# Designing a minibinder for the ribonuclease P protein

A tyrosine on a helix near the N-terminus offers a broad aromatic face, with basic residues and a β-sheet close by. It marks the site on our target, the protein component of ribonuclease P from Bacillota, against which a 93-residue minibinder is varied. Every structure and binding effect here is a computed prediction, and none is an experimental finding.

Target sequence: METLKKNYEFSRVYRKGKYFSGQYLTINVLENIYGYSRIGISVSKKAYKSSVKRNLYRRRIKEIVRTGCFNLKQGYDLIFVVKKTEQIPPYREIEKEIIDLLEKAKLILKNEENNNQVD

Starting binder: MKKTKTVDFEVEIGGNKFDVTATLTIEDDKIVGVDLDIKQINSNPPIEVFVKEASDDSNPMITLIDKKDDNYAVVLIDYKKGEVDVIESDDDQ

In silico complex, binder last:
């Protein structure tokens, strides 16, 4: 799984990408030229002062995107921004919201679109 | 009916602190306009501002970028709750 690394890669997505908001997360999505998707994860120190909590949240988001039971459309730069909440939501709640946001952004591919492919 | 609301907050971009006053134009309980007044301690900064609407009619996302070095802050304002969330360049991984 490829990740965004440099400030200009993040700032470009924030400037030019489409923005979608949920209860726990937002996403910013920008088409890229690489043919594969890259992800960034933002967990503000002002939102969660504990580095253990910030890293737990990052790890959960990475796992959901890497192993999710959905076909993620490739060729996009995505940034997940974590909102401040009283406590980190359960894994299943984060997963549900990520799927909902990806569907809103039209980044979930349906198997029906691939039914005509020859093995 | 249109109304205005002022929100004050601080952002840090590339180690420099800025005091920001956002004047929000609100119509039918939605933010329809944002105007920023940005101040740095020692100079007028070359800060570029981008205001981006959410695709689901949520509150807009505000991005402030230092054109000199691409450091940035991202701001989300929930005017109904009186909350301001700030994400700074060093929060991203």
């Amino acid at each position: 799984m490829e990740t965004l690394k440099k400030n200009y890669e993040f700032s470009r997505v924030y400037r030019k990408g489409k923005y979608f908001s949920g209860q726990y997360l937002t996403i910013n999505v920008l088409e890229n030229i690489y043919g594969y998707s890259r992800i960034g994860i933002s967990v503000s120190k002002k939102a969660y002062k504990s580095s253990v909590k910030r890293n737990l949240y990052r790890r959960r988001i990475k796992e959901i995107v890497r192993t999710g039971c959905f076909n993620l459309k490739q060729g996009y730069d995505l940034i997940f921004v974590v909102k401040k909440t009283e406590q980190i939501p359960p894994y299943r709640e984060i997963e549900k919201e990520i799927i909902d946001l990806l569907e809103k952004a039209k980044l979930i591919l349906k198997n029906e679109e691939n039914n005509n492919q020859v093995d | 009916m249109k109304k205005t609301k002022t929100v004050d907050f601080e952002v840090e971009i590339g180690g420099n602190k800025f005091d920001v006053t956002a004047t929000l134009t609100i119509e039918d309980d939605k933010i329809v306009g944002v105007d920023l007044d940005i101040k740095q301690i020692n100079s007028n900064p070359p800060i570029e501002v981008f205001v981006k609407e959410a695709s689901d009619d949520s509150n807009p996302m505000i991005t402030l970028i230092d054109k000199k070095d691409d450091n940035y802050a991202v701001v989300l304002i929930d005017y109904k709750k009186g909350e301001v969330d700030v994400i700074e360049s060093d929060d991203d991984q």

All mutations are in the binder, and each variant is built on the running best and compared with it.

## D56E/N71H/I87L/E88D

Problem: Would the D56E/N71H/I87L/E88D variant bind the target weaker than the running best, or stronger?

Solution: Probably neither; the predictions are roughly equal. The binder shifts, and its strand residue D88 hydrogen-bonds to target Y14 and S42, replacing a salt bridge to target K46. L87 keeps target V81 and adds a backbone bond to target S42. E56 loses a salt bridge to target K104, and H71 a hydrogen bond to target N7. Gains and losses may cancel, and the starting design stays.

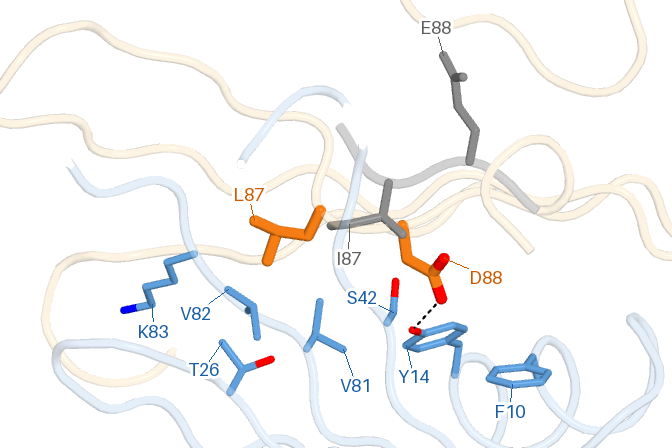
I87L and E88D near target Y14, S42 and V81, with old side chains gray, new ones orange and target residues blue. Here and below, any dashes link polar atoms that lie close in one sampled model; the text counts only contacts that most of the models share.

## Y72F

Problem: Does the Y72F variant lose predicted affinity for the target?

Solution: No, it gains predicted affinity and becomes the running best. On the binder's sixth strand, Y72 lies against target N7, F10, S11 and Y14, whereas F72 keeps only the two aromatics. The tyrosine hydroxyl has no hydrogen bond to the target, so removing it may spare the cost of burying a polar group. Binder D70 also gains a hydrogen bond to target S11.

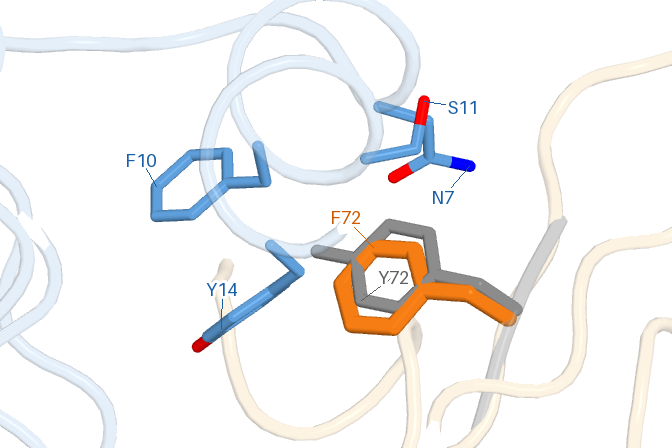
Y72F beside target N7, F10, S11 and Y14.

## F72A

Problem: Would the F72A variant be a stronger or a weaker candidate for binding the target?

Solution: Neither; it seems equivalent in the prediction. Alanine gives up target F10 but still touches target Y14, and binder T63 gains contact with that tyrosine. The ring appears dispensable, which suggests that the previous gain comes from shedding the hydroxyl. F72 is kept.

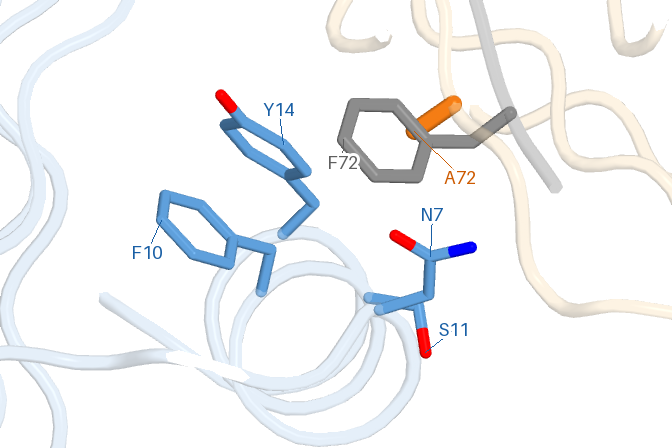
F72A beside target N7, F10, S11 and Y14.

## D56P

Problem: Might the D56P variant be expected to bind the target more poorly?

Solution: No; it should bind better, according to the model. This binder loop position trades its salt bridge with target K104 for contact with the ring of target Y19. Proline suits an aromatic face and may also stiffen the loop. D56P is carried forward.

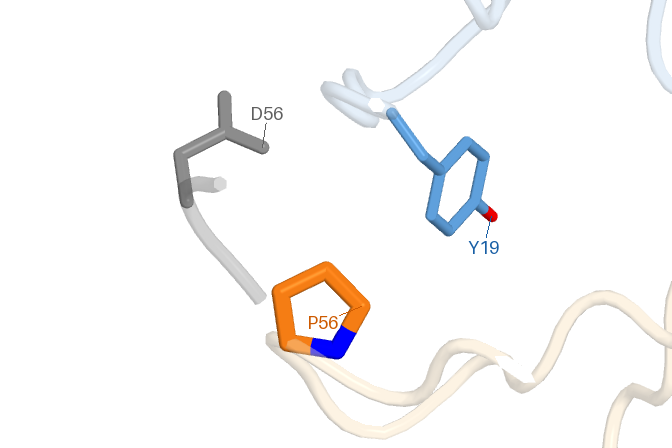
D56P near target Y19, with the old binder laid onto the new pose.

## V74S

Problem: Does V74S reduce the binder's predicted affinity for the target?

Solution: Yes, it reduces it sharply in the model, so V74 stays. Both side chains reach target Y14 from the sixth strand, but serine offers a hydroxyl where valine offers nonpolar surface. It probably covers the ring poorly and supports the strand less well. Binder D70 also loses its bond to target S11.

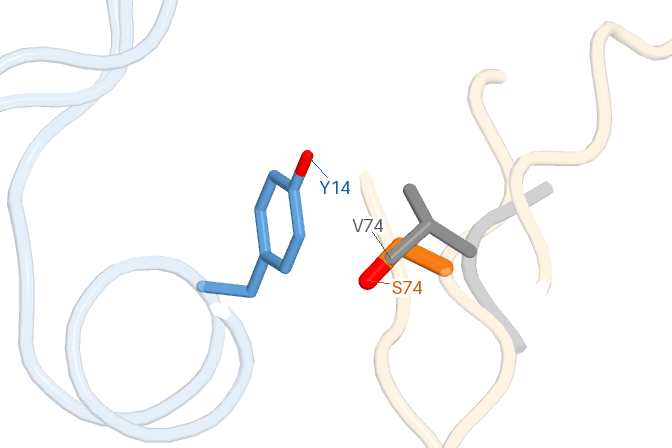
V74S against target Y14.

## V86T

Problem: Would the V86T variant bind the target weaker than the running best, or stronger?

Solution: Probably neither; predicted binding is about equal, and V86 remains. This seventh-strand position bonds to target S44 through its own backbone, which threonine, with much the same branched shape, does too.

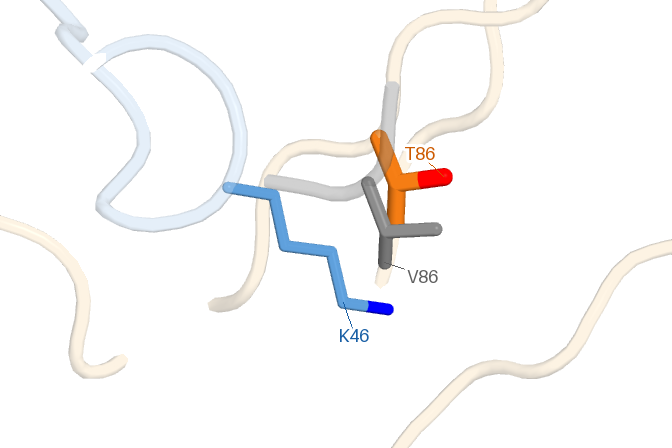
V86T near target K46.

## S89D

Problem: Does the S89D variant lose predicted affinity for the target?

Solution: No, predicted affinity is preserved. Either residue in the binder's tail only grazes target N7, and the added charge finds no partner. Binder D91 gains a hydrogen bond to target S44 without evident benefit. S89 stays.

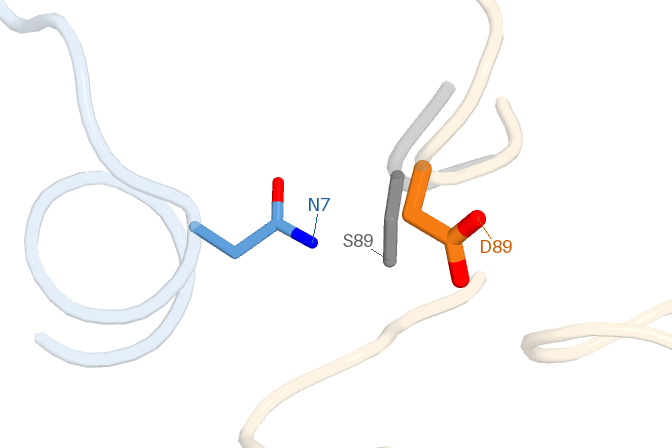
S89D near target N7.

## D90S

Problem: Would the D90S variant be a stronger or a weaker candidate for binding the target?

Solution: Much weaker, the prediction suggests, so D90 is retained. In the tail, D90 only brushes target K45, and S90 brushes target N7 instead. Meanwhile binder V86 and D85 lose hydrogen bonds to target S44 and K84. The negative charge may help hold the tail and adjoining strand along this lysine-rich surface.

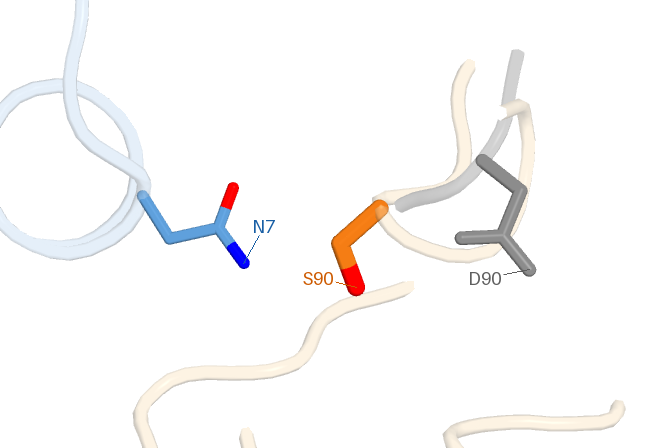
D90S near target N7, with the old binder laid onto the new pose.

## P60V

Problem: Might the P60V variant be expected to bind the target more poorly?

Solution: No; better binding is expected, and this is the new running best. Both residues hardly reach target Y19, and although binder D85 gains contact with target K83, the contacts offer little explanation. Valine may simply suit the binder's fifth strand better than proline, which lacks a backbone NH.

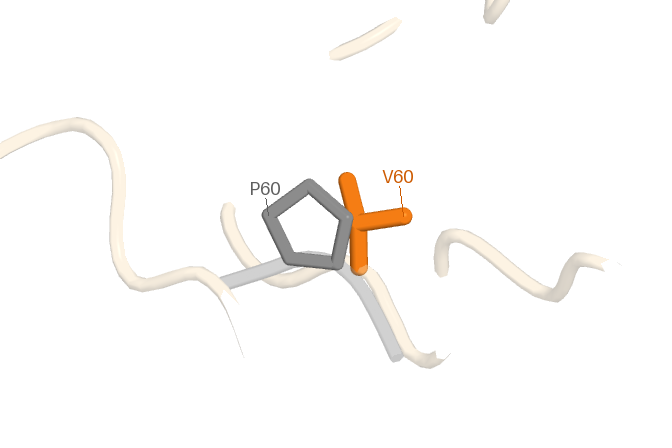
P60V, with no target residue close enough to be drawn.

## D29G

Problem: Does D29G reduce the binder's predicted affinity for the target?

Solution: No, it leaves the prediction about as is. This loop position makes no lasting contact with the target as either residue. D29 stays.

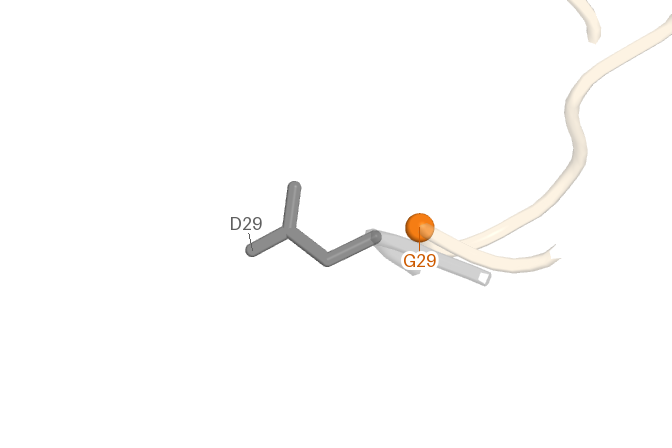
D29G, with no target residue close enough to be drawn.

## E53L

Problem: Would the E53L variant bind the target weaker than the running best, or stronger?

Solution: Weaker, most likely, by the model's estimate, so it is set aside. On the fourth strand, E53 has no stable target partner, and leucine only skims target Y19. The effect may be indirect, since binder P56, T63 and D70 lose contacts with target Y19, Y14 and S11, respectively.

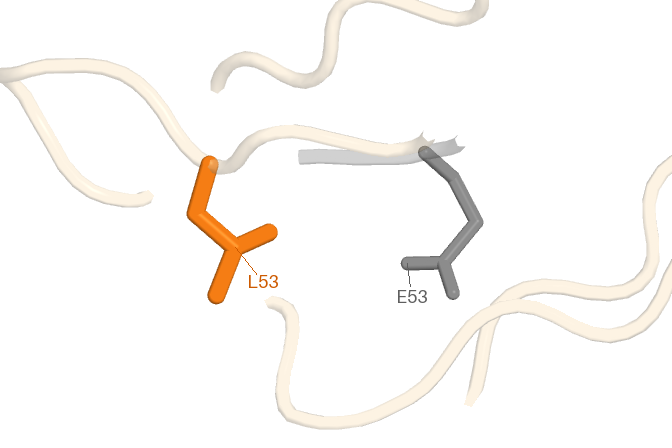
E53L, with the old binder laid onto the new pose and no target residue close enough to be drawn.

## F50V

Problem: Does the F50V variant lose predicted affinity for the target?

Solution: Yes, predicted affinity is lost, and F50 stays. Both residues touch target R15 from the fourth strand. A phenyl ring, however, offers arginine a broad face and possibly a cation–π interaction, which valine cannot supply.

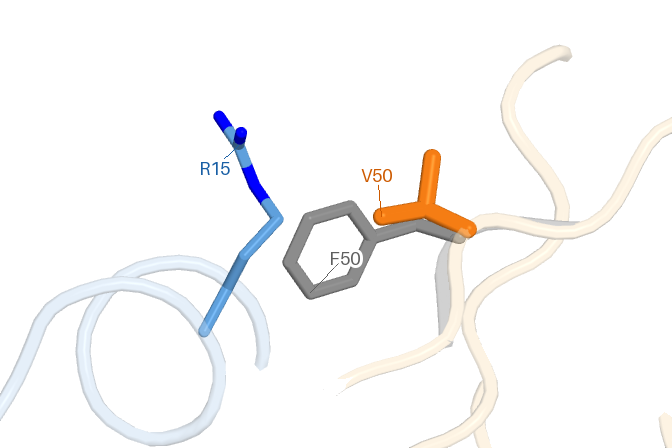
F50V against target R15.

## F50D/A54I/V74L/D91Y

Problem: Would the F50D/A54I/V74L/D91Y variant be a stronger or a weaker candidate for binding the target?

Solution: Far weaker, it seems from the model, and it is dropped. D50 forms a salt bridge with target R15, I54 stays on target Y19, and L74 reaches target V81 as well as Y14. But Y91 loses the aspartate's contact with target S44, and binder K52 loses its bonds to the backbone of target Y14 and G17. No single mutation can be blamed, but a new salt bridge evidently guarantees nothing.

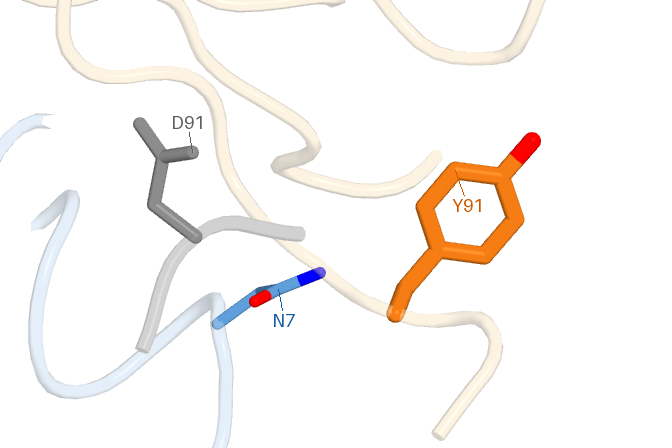
D91Y near target N7, with the old binder laid onto the new pose.

## K52Y

Problem: Might the K52Y variant be expected to bind the target more poorly?

Solution: Yes, much poorer binding is expected, so K52 is kept. From the fourth strand, the lysine hydrogen-bonds to the backbone of target Y14, R15 and G17, where the helix ends and exposed carbonyls favor a positive group. Tyrosine merely rests against target R15, and binder F50 loses its contact with that arginine. Losing this helix cap probably explains much of the drop.

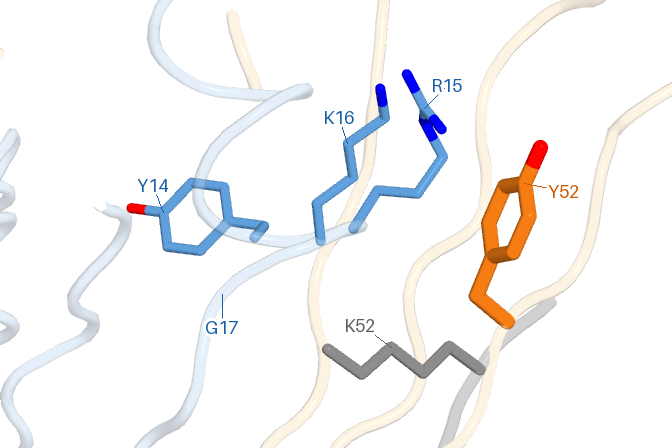
K52Y beside target Y14, R15, K16 and G17.

## F50V/N59Q/M61V/S89P

Problem: Does F50V/N59Q/M61V/S89P reduce the binder's predicted affinity for the target?

Solution: Yes, it greatly reduces it in the model, and the running best stands. On the fifth strand, Q59 gains hydrogen bonds to target S21 and K83, while the shorter V61 keeps target Y19 but loses N28. P89 still only grazes target N7. F50V, unfavorable alone, probably contributes, but the other effects cannot be separated.

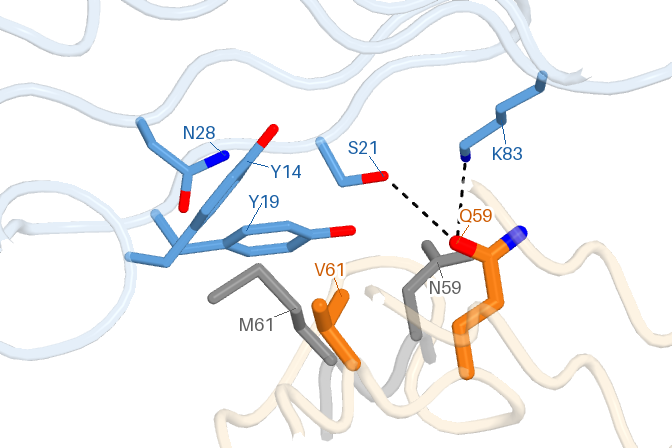
N59Q and M61V near target Y19, S21, N28 and K83.

## E10P/N59Q/M61I/N71Q

Problem: Would the E10P/N59Q/M61I/N71Q variant bind the target weaker than the running best, or stronger?

Solution: Weaker, the model suggests, so none of these is kept. Q59 bonds to target K83, but I61 loses target N28, and Q71 lacks the asparagine's hydrogen bond to target N7. P10 gives up a faint contact with target K46 and may disturb the first strand. Any of these could contribute.

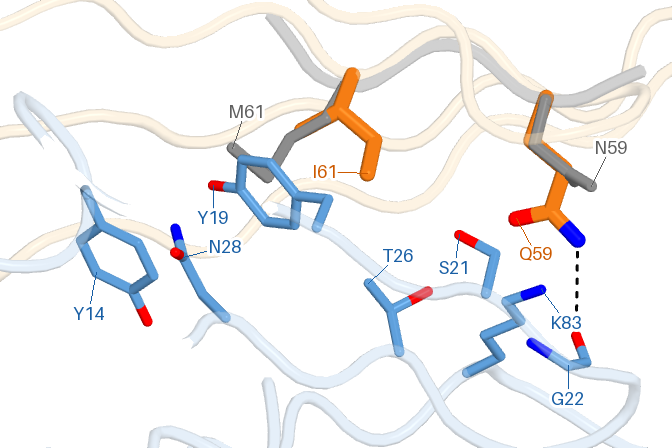
N59Q and M61I near target Y19, S21, N28 and K83.

## A54S/M61Q/D85T/I87V

Problem: Does the A54S/M61Q/D85T/I87V variant lose predicted affinity for the target?

Solution: No, predicted affinity rises, and all four mutations are carried forward. Q61 keeps target Y19 and hydrogen-bonds to target N28, a polar match that methionine does not make. S54 stays on target Y19, T85 preserves the contacts with target K83 and K84, and V87 moves from target V81 to S44. Binder E48 also gains a salt bridge with target R15. The credit belongs to the set.

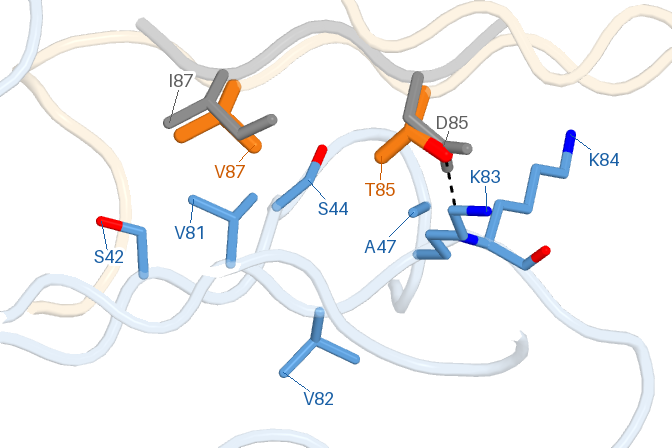
D85T and I87V near target S44, V81, K83 and K84.

## T6I

Problem: Would the T6I variant be a stronger or a weaker candidate for binding the target?

Solution: Neither; the two are predicted to be equivalent. This first-strand position has no persistent target contact either way, and both branched residues suit a strand. T6 stays.

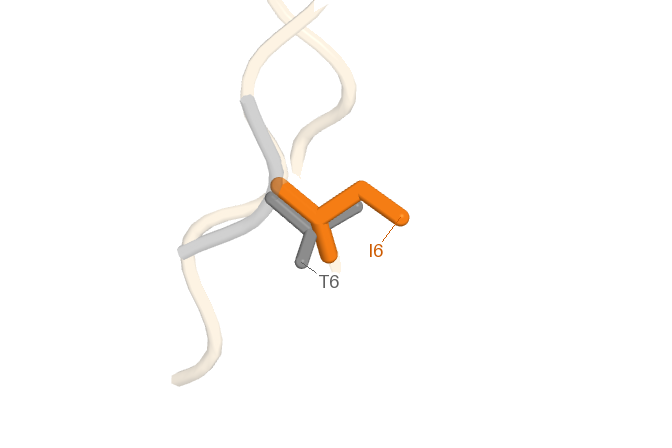
T6I, with no target residue close enough to be drawn.

## Q40P/E53L/D92S

Problem: Might the Q40P/E53L/D92S variant be expected to bind the target more poorly?

Solution: No; it is expected to bind better and becomes the running best. In the tail, S92 gives up salt bridges with target R54 and R58, instead touching target F10 and hydrogen-bonding to target S42. Binder D91 takes over its backbone pairing with target V43. P40 stays clear of the target, and L53 hardly touches target Y19. The reseated tail is a plausible cause, though D92S is not tested alone. E53L, unfavorable earlier, is at least tolerated in this company.

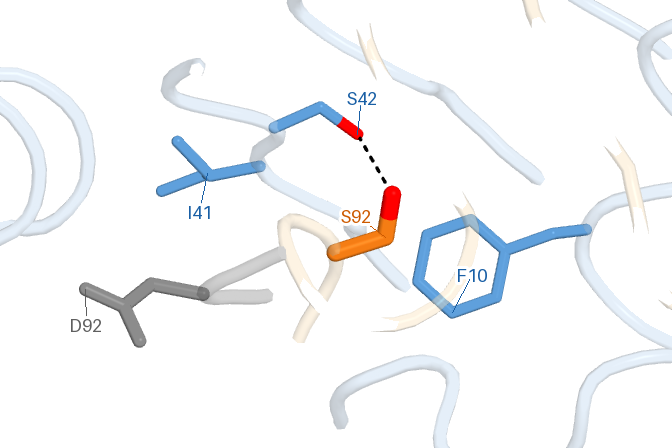
D92S near target F10, I41 and S42, with the old binder laid onto the new pose.

## The final design

The best design overall carries Q40P/E53L/A54S/D56P/P60V/M61Q/Y72F/D85T/I87V/D92S. It is predicted to bind far better than the start, and its modelled interface is confident.

Final binder: MKKTKTVDFEVEIGGNKFDVTATLTIEDDKIVGVDLDIKPINSNPPIEVFVKLSSPDSNVQITLIDKKDDNFAVVLIDYKKGEVTVVESDDSQ

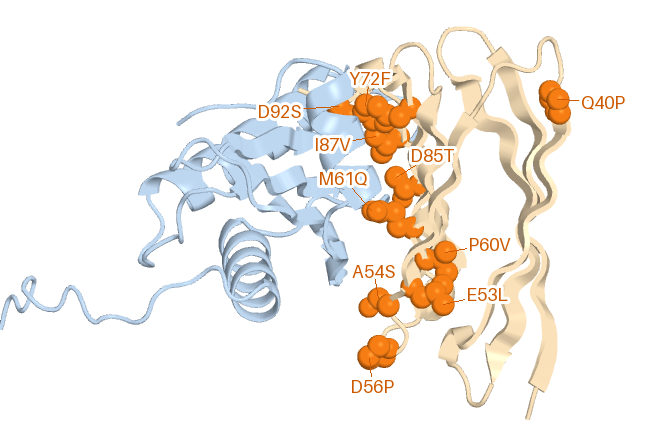
The whole final complex, with the target pale blue, the binder pale orange and side chains that differ from the start as orange spheres.

## What this target wants

At the target's helix, the predictions favor nonpolar cover for Y14, with valine at binder position 74 and phenylalanine or alanine at 72. They also favor an aromatic ring at binder position 50 against target R15, and lysine at 52 to cap the helix.

Near target Y19, they favor proline at binder position 56 and valine at 60, although neither holds a firm contact in the final model. Glutamine at 61, bonding to target N28, belongs to a favorable set.

Binder positions 85–93 run along target residues 41–46 and 81–84, relying heavily on backbone hydrogen bonds. Here the predictions favor keeping aspartate at 90 and, with less certainty, a small polar side chain at 92.

They argue against serine at binder position 74 or 90, tyrosine at 52 and valine at 50. Salt bridges alone are a poor guide on this basic target, since predicted binding improves in some variants that give them up.